# Nanobody design against a bacterial DUF4148 domain-containing protein

The target, a bacterial DUF4148 domain-containing protein: MKSTTYSLTRKTLILAGLIAATLGAVTAEAGPGRYRFNQDNAPGWTLMAPAERSEFQTKMRSAKTYGDCKATQAEHHMAMEARAKEKGVTLLAPRNNACDQMKARGFIK

The starting nanobody, numbered sequentially along the chain: QVQLVESGGGLVQPGRSLRLSCAASGYTFSKSSTAWYRQAPGKQRELVASIFLSGSTSYADSVKGRFTISRDNGKNTVYLQMNSLKPEDTAVYYCNVGPRPYWGQGTQVTVSS

Predicted structure:
Amino acid sequence: MKSTTYSLTRKTLILAGLIAATLGAVTAEAGPGRYRFNQDNAPGWTLMAPAERSEFQTKMRSAKTYGDCKATQAEHHMAMEARAKEKGVTLLAPRNNACDQMKARGFIK
Amino acid sequence: QVQLVESGGGLVQPGRSLRLSCAASGYTFSKSSTAWYRQAPGKQRELVASIFLSGSTSYADSVKGRFTISRDNGKNTVYLQMNSLKPEDTAVYYCNVGPRPYWGQGTQVTVSS
Repeated sequence: MKSTTYSLTRKTLILAGLIAATLGAVTAEAGPGRYRFNQDNAPGWTLMAPAERSEFQTKMRSAKTYGDCKATQAEHHMAMEARAKEKGVTLLAPRNNACDQMKARGFIK
Repeated sequence: QVQLVESGGGLVQPGRSLRLSCAASGYTFSKSSTAWYRQAPGKQRELVASIFLSGSTSYADSVKGRFTISRDNGKNTVYLQMNSLKPEDTAVYYCNVGPRPYWGQGTQVTVSS
């Protein structure tokens, strides 16, 4: 039961993670802004029209640093709070923070 | 309450330059990210250039090296310097502040021989 996982985890730990970085997959992965936005990571996703979602995604993907990402996210969150108030609905917090995930996955610094 | 006025568009030949301006009243550019967008007939509006609160900038790939966004906090004005204009740059250009949904009338840029 446990013995099979031992050899896989040790070998894949060293080889798999670094190979992707050396193949230029990072540059192909950086195929710009491929972090995917949805209702679980974007405040007010369901309050946005399709064109607004596209503009939001482009703006978030254009941030180069975590600080710029967080500032953009905060601006968006404020706008969605105002829209939710206008519509008489409660704005639910997303399950995931897109800026945290983008940083953890290497899309931003 | 917030008013944005774009200006500086016109008809120009390919290879020429234009400088667009966005003047604001009712808010301060230095306290918000700002951006220029454009919309060509029959196409979706696209982000052209952004200037973040930090002062860093970002550009669409189609305009990198040709367009420059800048901010003059003393005049409360944002600019888009557009060099080496091409026919595909023909569009109505809009400025925008943060994620606000308000869009002015824009300024028409036409690049044609």

All structures and binding effects described here come from computational prediction, not from experiment.

## CDR2 and the surface around target D68

What does F52I do in the first round? The nanobody's F52, in CDR2, rests against target S62, A63 and D68. The mutation is expected to reduce affinity sharply, and the starting design remains the reference. The variant has no reliable predicted pose. Isoleucine is hydrophobic too, but its branched shape probably cannot cover this patch as a flat ring does.

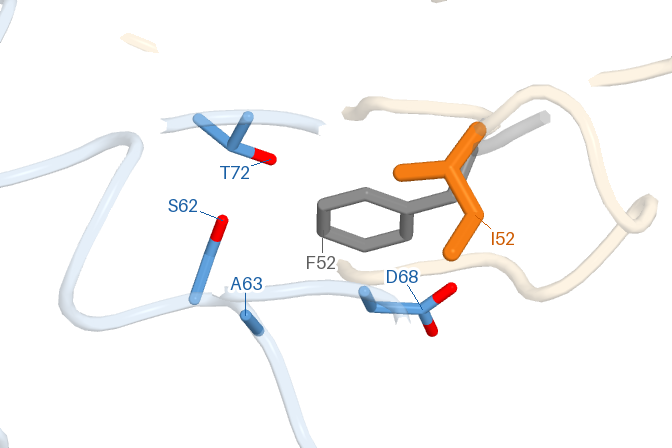
F52I is overlaid on the reference pose near target S62, A63, D68 and T72, with the old side chain gray, the new one orange and target residues blue. These views use one predicted model apiece and draw its polar contacts as dashes; the description keeps to bonds found in a majority of the models.

How does F52A fare? It trims the ring that lies on target S62, A63 and D68 to a methyl group. The result is a much poorer predicted binder and is dropped. No dependable complex emerges, plausibly because alanine leaves the ring's space empty.

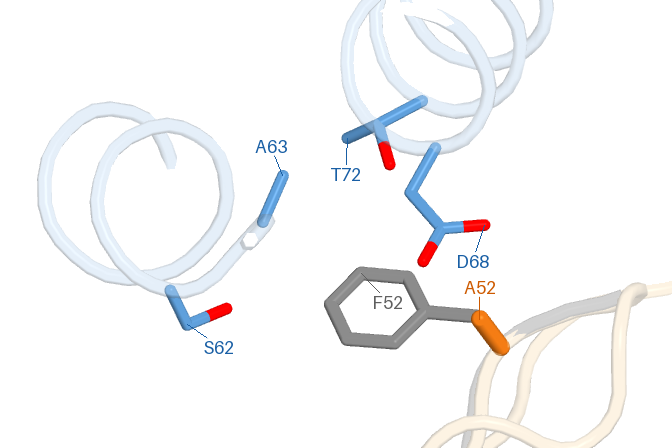
F52A is overlaid on the reference pose beside target S62, A63, D68 and T72.

What comes of S56T? The nanobody's S56, also in CDR2, hydrogen-bonds to target D68. Predicted affinity is essentially unchanged, so the reference stands. Threonine keeps a hydroxyl but only grazes D68, which suggests that the serine's bond contributes little on its own.

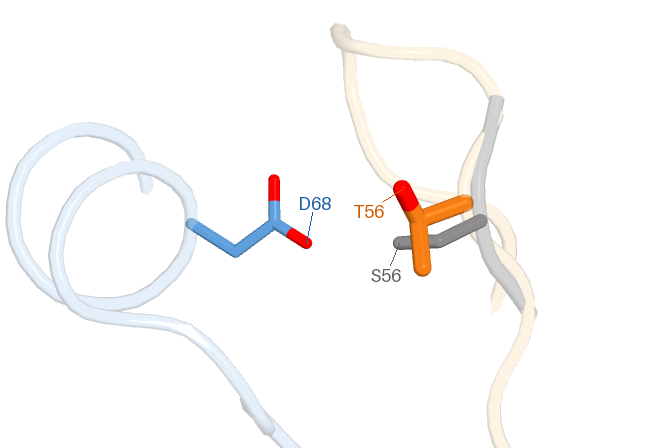
S56T is shown with target D68.

What happens with F52A/L53V? Besides removing the ring from target S62, A63 and D68, this shortens the neighboring leucine, which just brushes target A71 and E75. The pair is computed to be highly unfavorable and is set aside, with no trustworthy pose. F52A alone behaves the same way, so all that can be said of valine is that it offers no rescue.

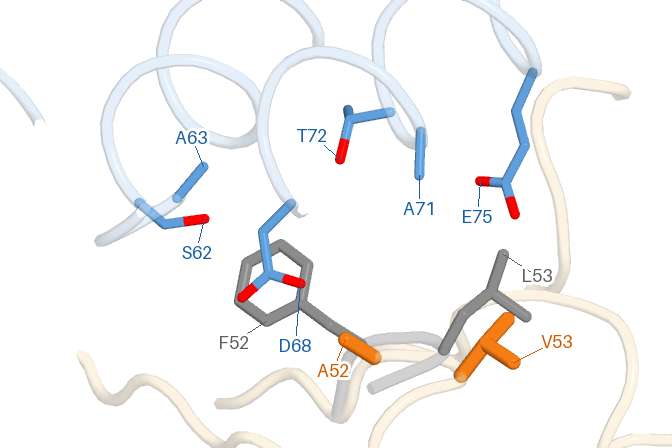
F52A/L53V is overlaid on the reference pose among target S62, A63, D68, A71, T72 and E75.

## CDR1, CDR2 and the helix bearing target E75

How does S33D affect the complex? The nanobody's S33, in CDR1, hydrogen-bonds to target E75 through both its backbone and its side chain. A large drop in affinity is expected, and serine stays. The variant cannot be placed with confidence. Aspartate likely does double harm, removing a hydrogen-bond donor and setting a negative charge against the glutamate.

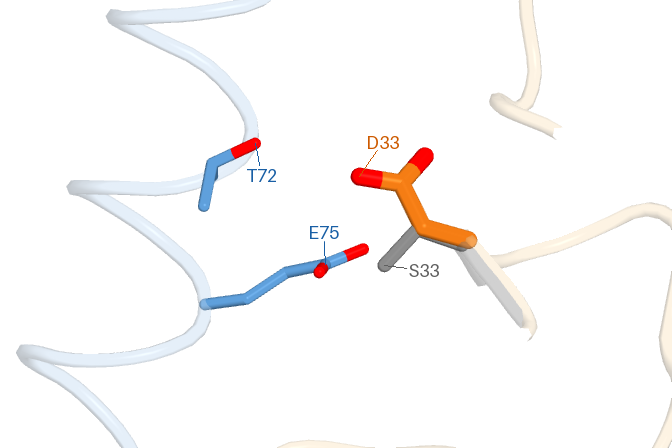
S33D is overlaid on the reference pose next to target T72 and E75.

What about S32Y/S50T? The nanobody's S32, in CDR1, makes only slight contact with target E75, as does S50, in CDR2, with target S62. This variant is a better predicted binder and becomes the reference. Y32 packs against E75, T50 lightly touches target K59 and S62, and the nanobody's framework residue L47 gains contact with K59. The ring may cover a part of the helix that serine hardly reaches, but this round cannot divide the credit between the mutations.

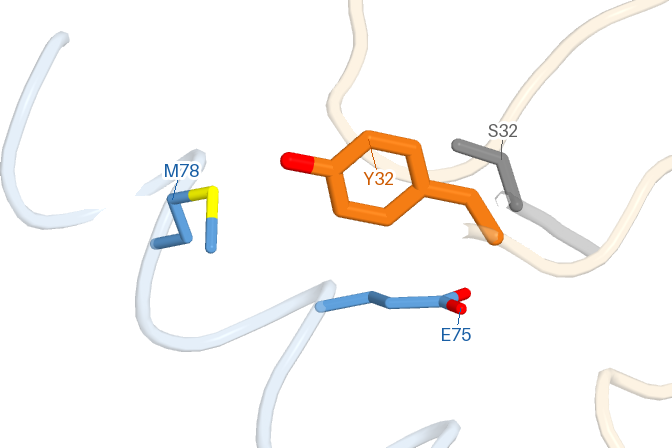
S32Y is shown with target E75 and M78.

Where does F52L lead? In the new reference, the phenylalanine still sits on target S62, A63 and D68. Leucine is computed to be strongly unfavorable, gives no credible pose and is not kept. Together with isoleucine and alanine, it suggests that hydrophobicity is not enough here and that the ring's size and flatness matter.

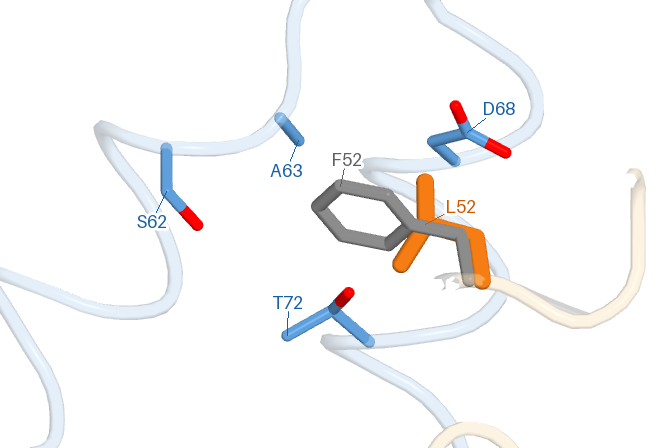
F52L is overlaid on the reference pose near target S62, A63, D68 and T72.

What is the effect of Y32D? It exchanges the nanobody's ring on target E75 for a short acidic side chain. The mutation is expected to reduce affinity, so tyrosine is retained. D32 still packs against E75, and the nanobody's Y37 picks up contact with target E55. However, two negative charges now sit close together, and their repulsion, along with the loss of the ring, is the likely cost.

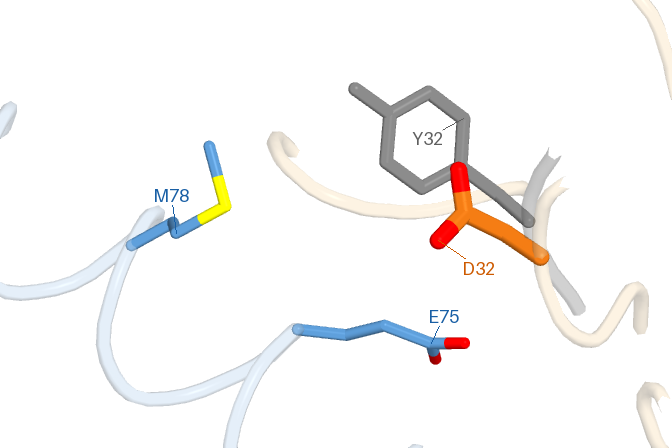
Y32D is shown beside target E75 and M78.

## CDR3 and CDR1 near target E75

How does G98F turn out? The nanobody's G98, in CDR3, has no side chain and scarcely meets target E75 in the current reference. The variant is a far poorer predicted binder and is discarded. Its pose is too uncertain to read contacts from. There may be no room for a ring, or the loop may need a backbone shape that glycine adopts most easily.

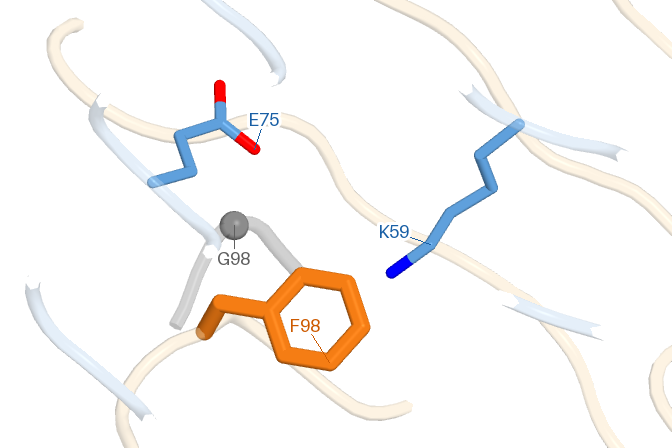
G98F is shown with target K59 and E75.

And G98H? This puts a smaller, polar ring in place of the same glycine at the edge of target E75. Affinity is expected to fall steeply, and G98 stays. Again no reliable pose is found. Since polar and nonpolar rings fare alike, the obstacle is probably space or loop geometry.

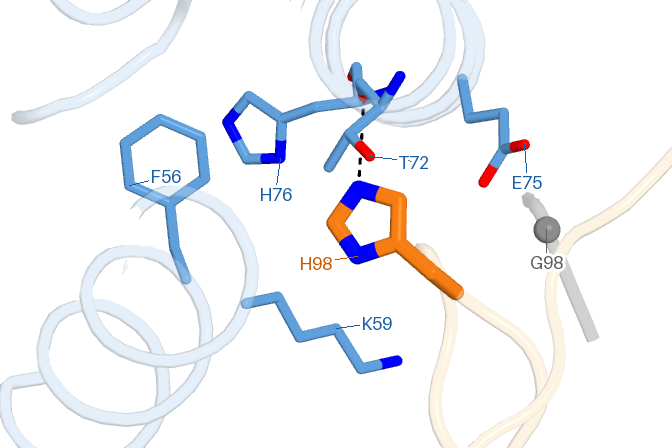
G98H is shown among target F56, K59, T72, E75 and H76.

What does Y32W bring? The nanobody's tyrosine lies against target E75, and tryptophan is a larger aromatic. The mutation is computed to be about neutral, and the reference keeps Y32. W32 packs on both E75 and target M78, yet the extra reach brings no clear predicted gain. Either ring seems adequate, so the tyrosine hydroxyl is unlikely to be essential.

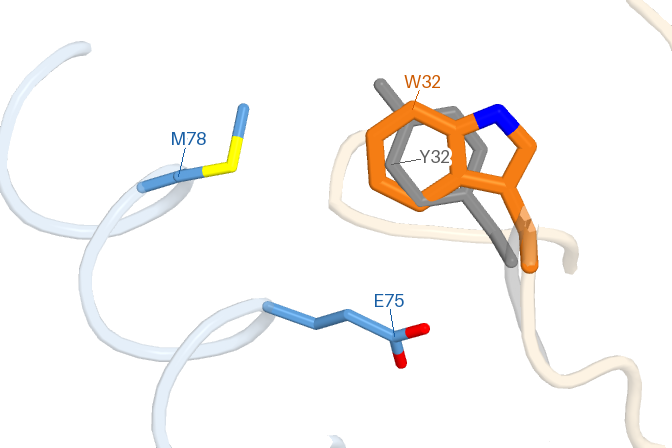
Y32W is shown against target E75 and M78.

## CDR2 along target S62 to D68

What follows from S56N? The nanobody's serine donates a hydrogen bond to target D68, and asparagine offers an amide in place of the hydroxyl. This mutation is expected to enhance affinity and joins S32Y/S50T in the reference. N56 bonds to the same D68, so the contacts alone do not explain the gain. The slightly longer side chain may meet the carboxylate with better geometry than serine or threonine can.

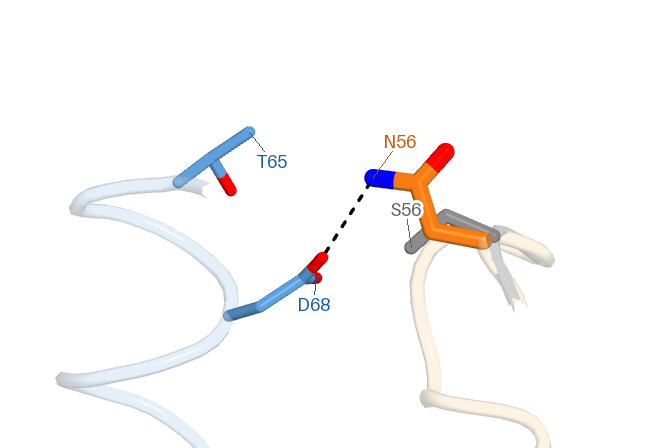
S56N is shown with target T65 and D68.

How do the two mutations in F52L/S58Q play out? The nanobody's F52 covers target S62, A63 and D68, while its S58 packs against S62 and hydrogen-bonds to that residue's backbone. The combination is computed to be very unfavorable and is not carried forward. No convincing pose is obtained. F52L already has this effect alone in an earlier reference, so glutamine cannot be judged separately.

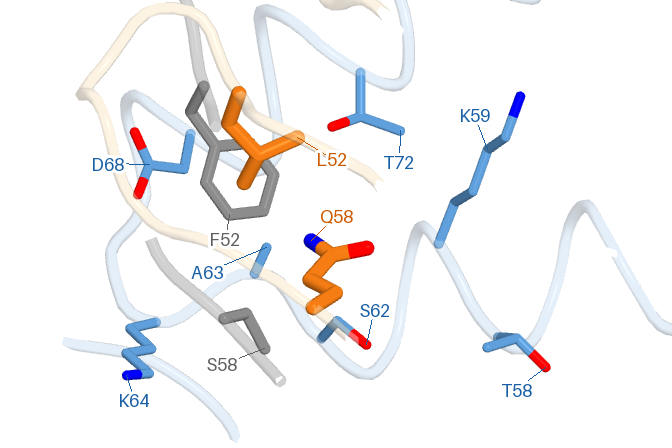
F52L/S58Q is shown near target T58, K59, S62, A63, K64, D68 and T72.

What does N56Y do? It replaces the amide that bonds to target D68 with a large ring tipped by a hydroxyl. This makes a much poorer predicted binder, and asparagine remains. The complex can no longer be modelled with confidence. Serine, threonine and asparagine are all accommodated, so tyrosine is probably too bulky for the site.

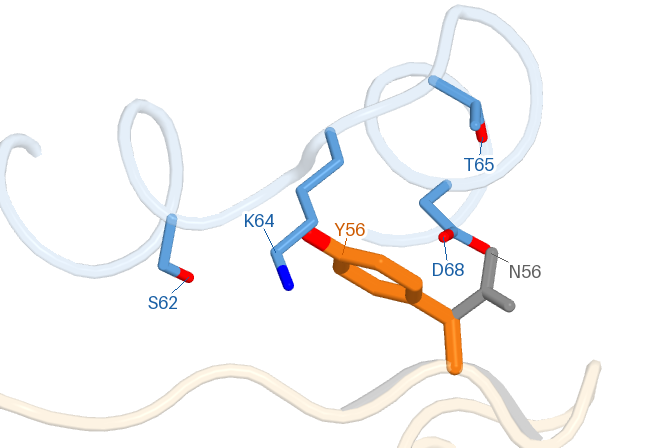
N56Y is overlaid on the reference pose beside target S62, K64, T65 and D68.

## The three CDRs across the target helices

What is the result of P99W? The nanobody's P99, in CDR3, now packs against target E75 and M78. The mutation is computed to be favorable and enters the reference. W99 contacts the same two residues, while a hydrogen bond that the reference makes from its S33 to target K59 disappears. The broad indole may cover the methionine and the glutamate's nonpolar stem more fully, though the list of partners does not itself account for the improvement.

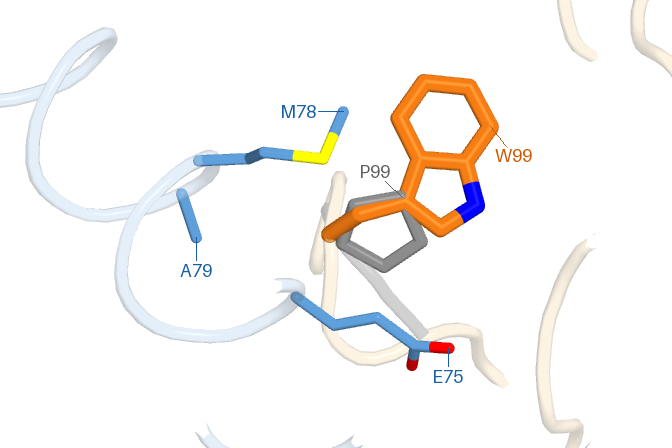
P99W is shown with target E75, M78 and A79.

How does F52Y compare? It adds a hydroxyl to the nanobody's ring on target S62, A63 and D68. The mutation is expected to reduce affinity, and phenylalanine is kept.

Y52 preserves those contacts, adds packing on target K59 and hydrogen-bonds to the backbone of K59 and A63. Elsewhere, the nanobody's W99 leaves target E75 and picks up target M48 and E52, and its Y37 gains target E55. The nanobody's Y32 loses target M78, and its S58 stops packing on target S62. Making room for the hydroxyl seems to disturb the wider interface by more than the new bonds repay.

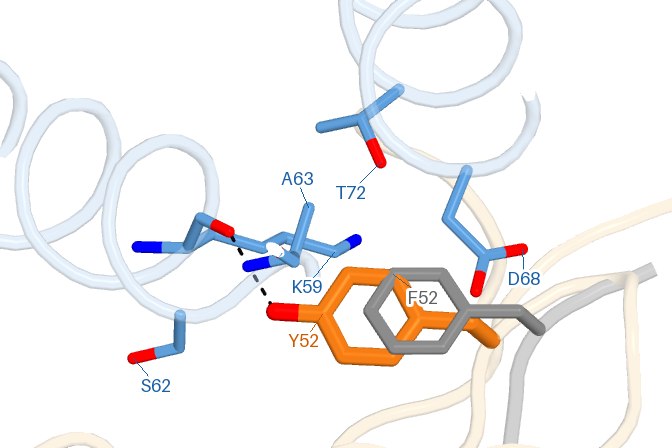
F52Y is shown among target K59, S62, A63, D68 and T72.

What happens with Y32S/F52Y? The nanobody's Y32, which at this stage packs on target E75 and M78, returns to serine, while the ring on target S62, A63 and D68 gains a hydroxyl. The variant is a far poorer predicted binder and is not adopted.

The pose shifts, and S32 only skims E75. Y52 packs on A63 and D68 and bonds to the backbone of S62 and A63, while the nanobody's W99 trades target M78 for K59. The predicted loss exceeds that of F52Y alone, which suggests that the ring at position 32 helps hold the nanobody in place, at least in this background.

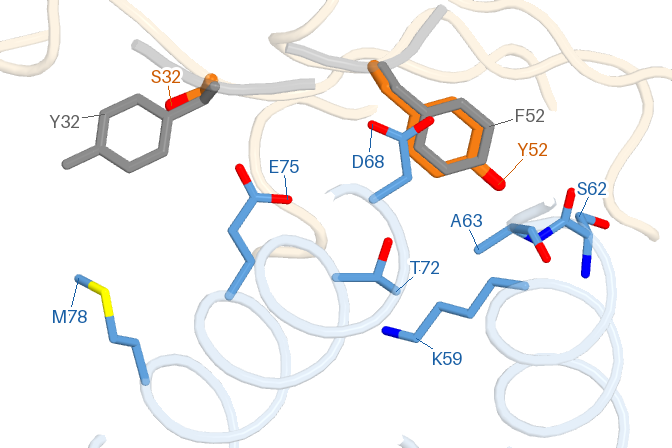
Y32S/F52Y is shown with target K59, S62, A63, D68, T72, E75 and M78.

## The interface as a whole

The best design carries S32Y/S50T/S56N/P99W. It is a far better predicted binder than the start, and its interface is modelled with confidence.

Its sequence: QVQLVESGGGLVQPGRSLRLSCAASGYTFSKYSTAWYRQAPGKQRELVATIFLSGNTSYADSVKGRFTISRDNGKNTVYLQMNSLKPEDTAVYYCNVGWRPYWGQGTQVTVSS

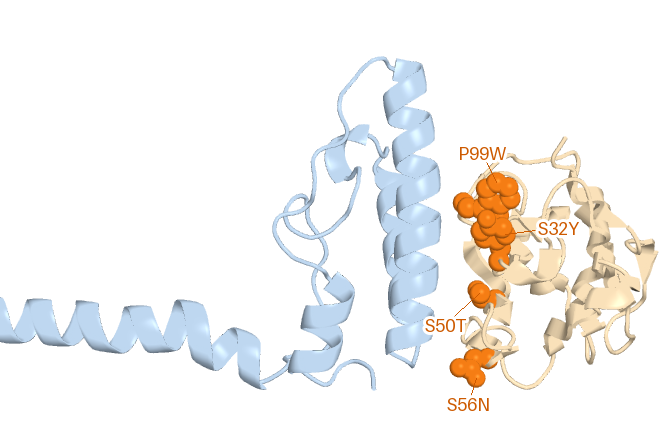
The whole complex is shown with the target pale blue, the nanobody pale orange and the side chains that differ from the start as orange spheres.

What does this target want from a binder? Over target S62, A63 and D68, the predictions favor phenylalanine at nanobody position 52, ahead of every alternative tried. Around it they favor compact polar side chains: the nanobody's S54 and N56 hydrogen-bond to D68, and its S58 to the backbone of S62. On target E75 and M78, they favor aromatic cover from tyrosine or tryptophan at position 32 and tryptophan at 99, with S33 bonding to E75.

Further modelled contacts are never tested by mutation: the nanobody's R45 forms a salt bridge with target E55, its L47 rests on target T58 and K59, and its P101 on target A79. T50 is carried along without separate evidence of benefit.

The predictions disfavor aspartate at nanobody positions 32 and 33 beside target E75, aliphatic side chains or an added hydroxyl at 52, a bulky ring at 56, and rings in place of G98. Extra contacts at one position are no guarantee of better predicted binding, especially when they unsettle the rest of the interface.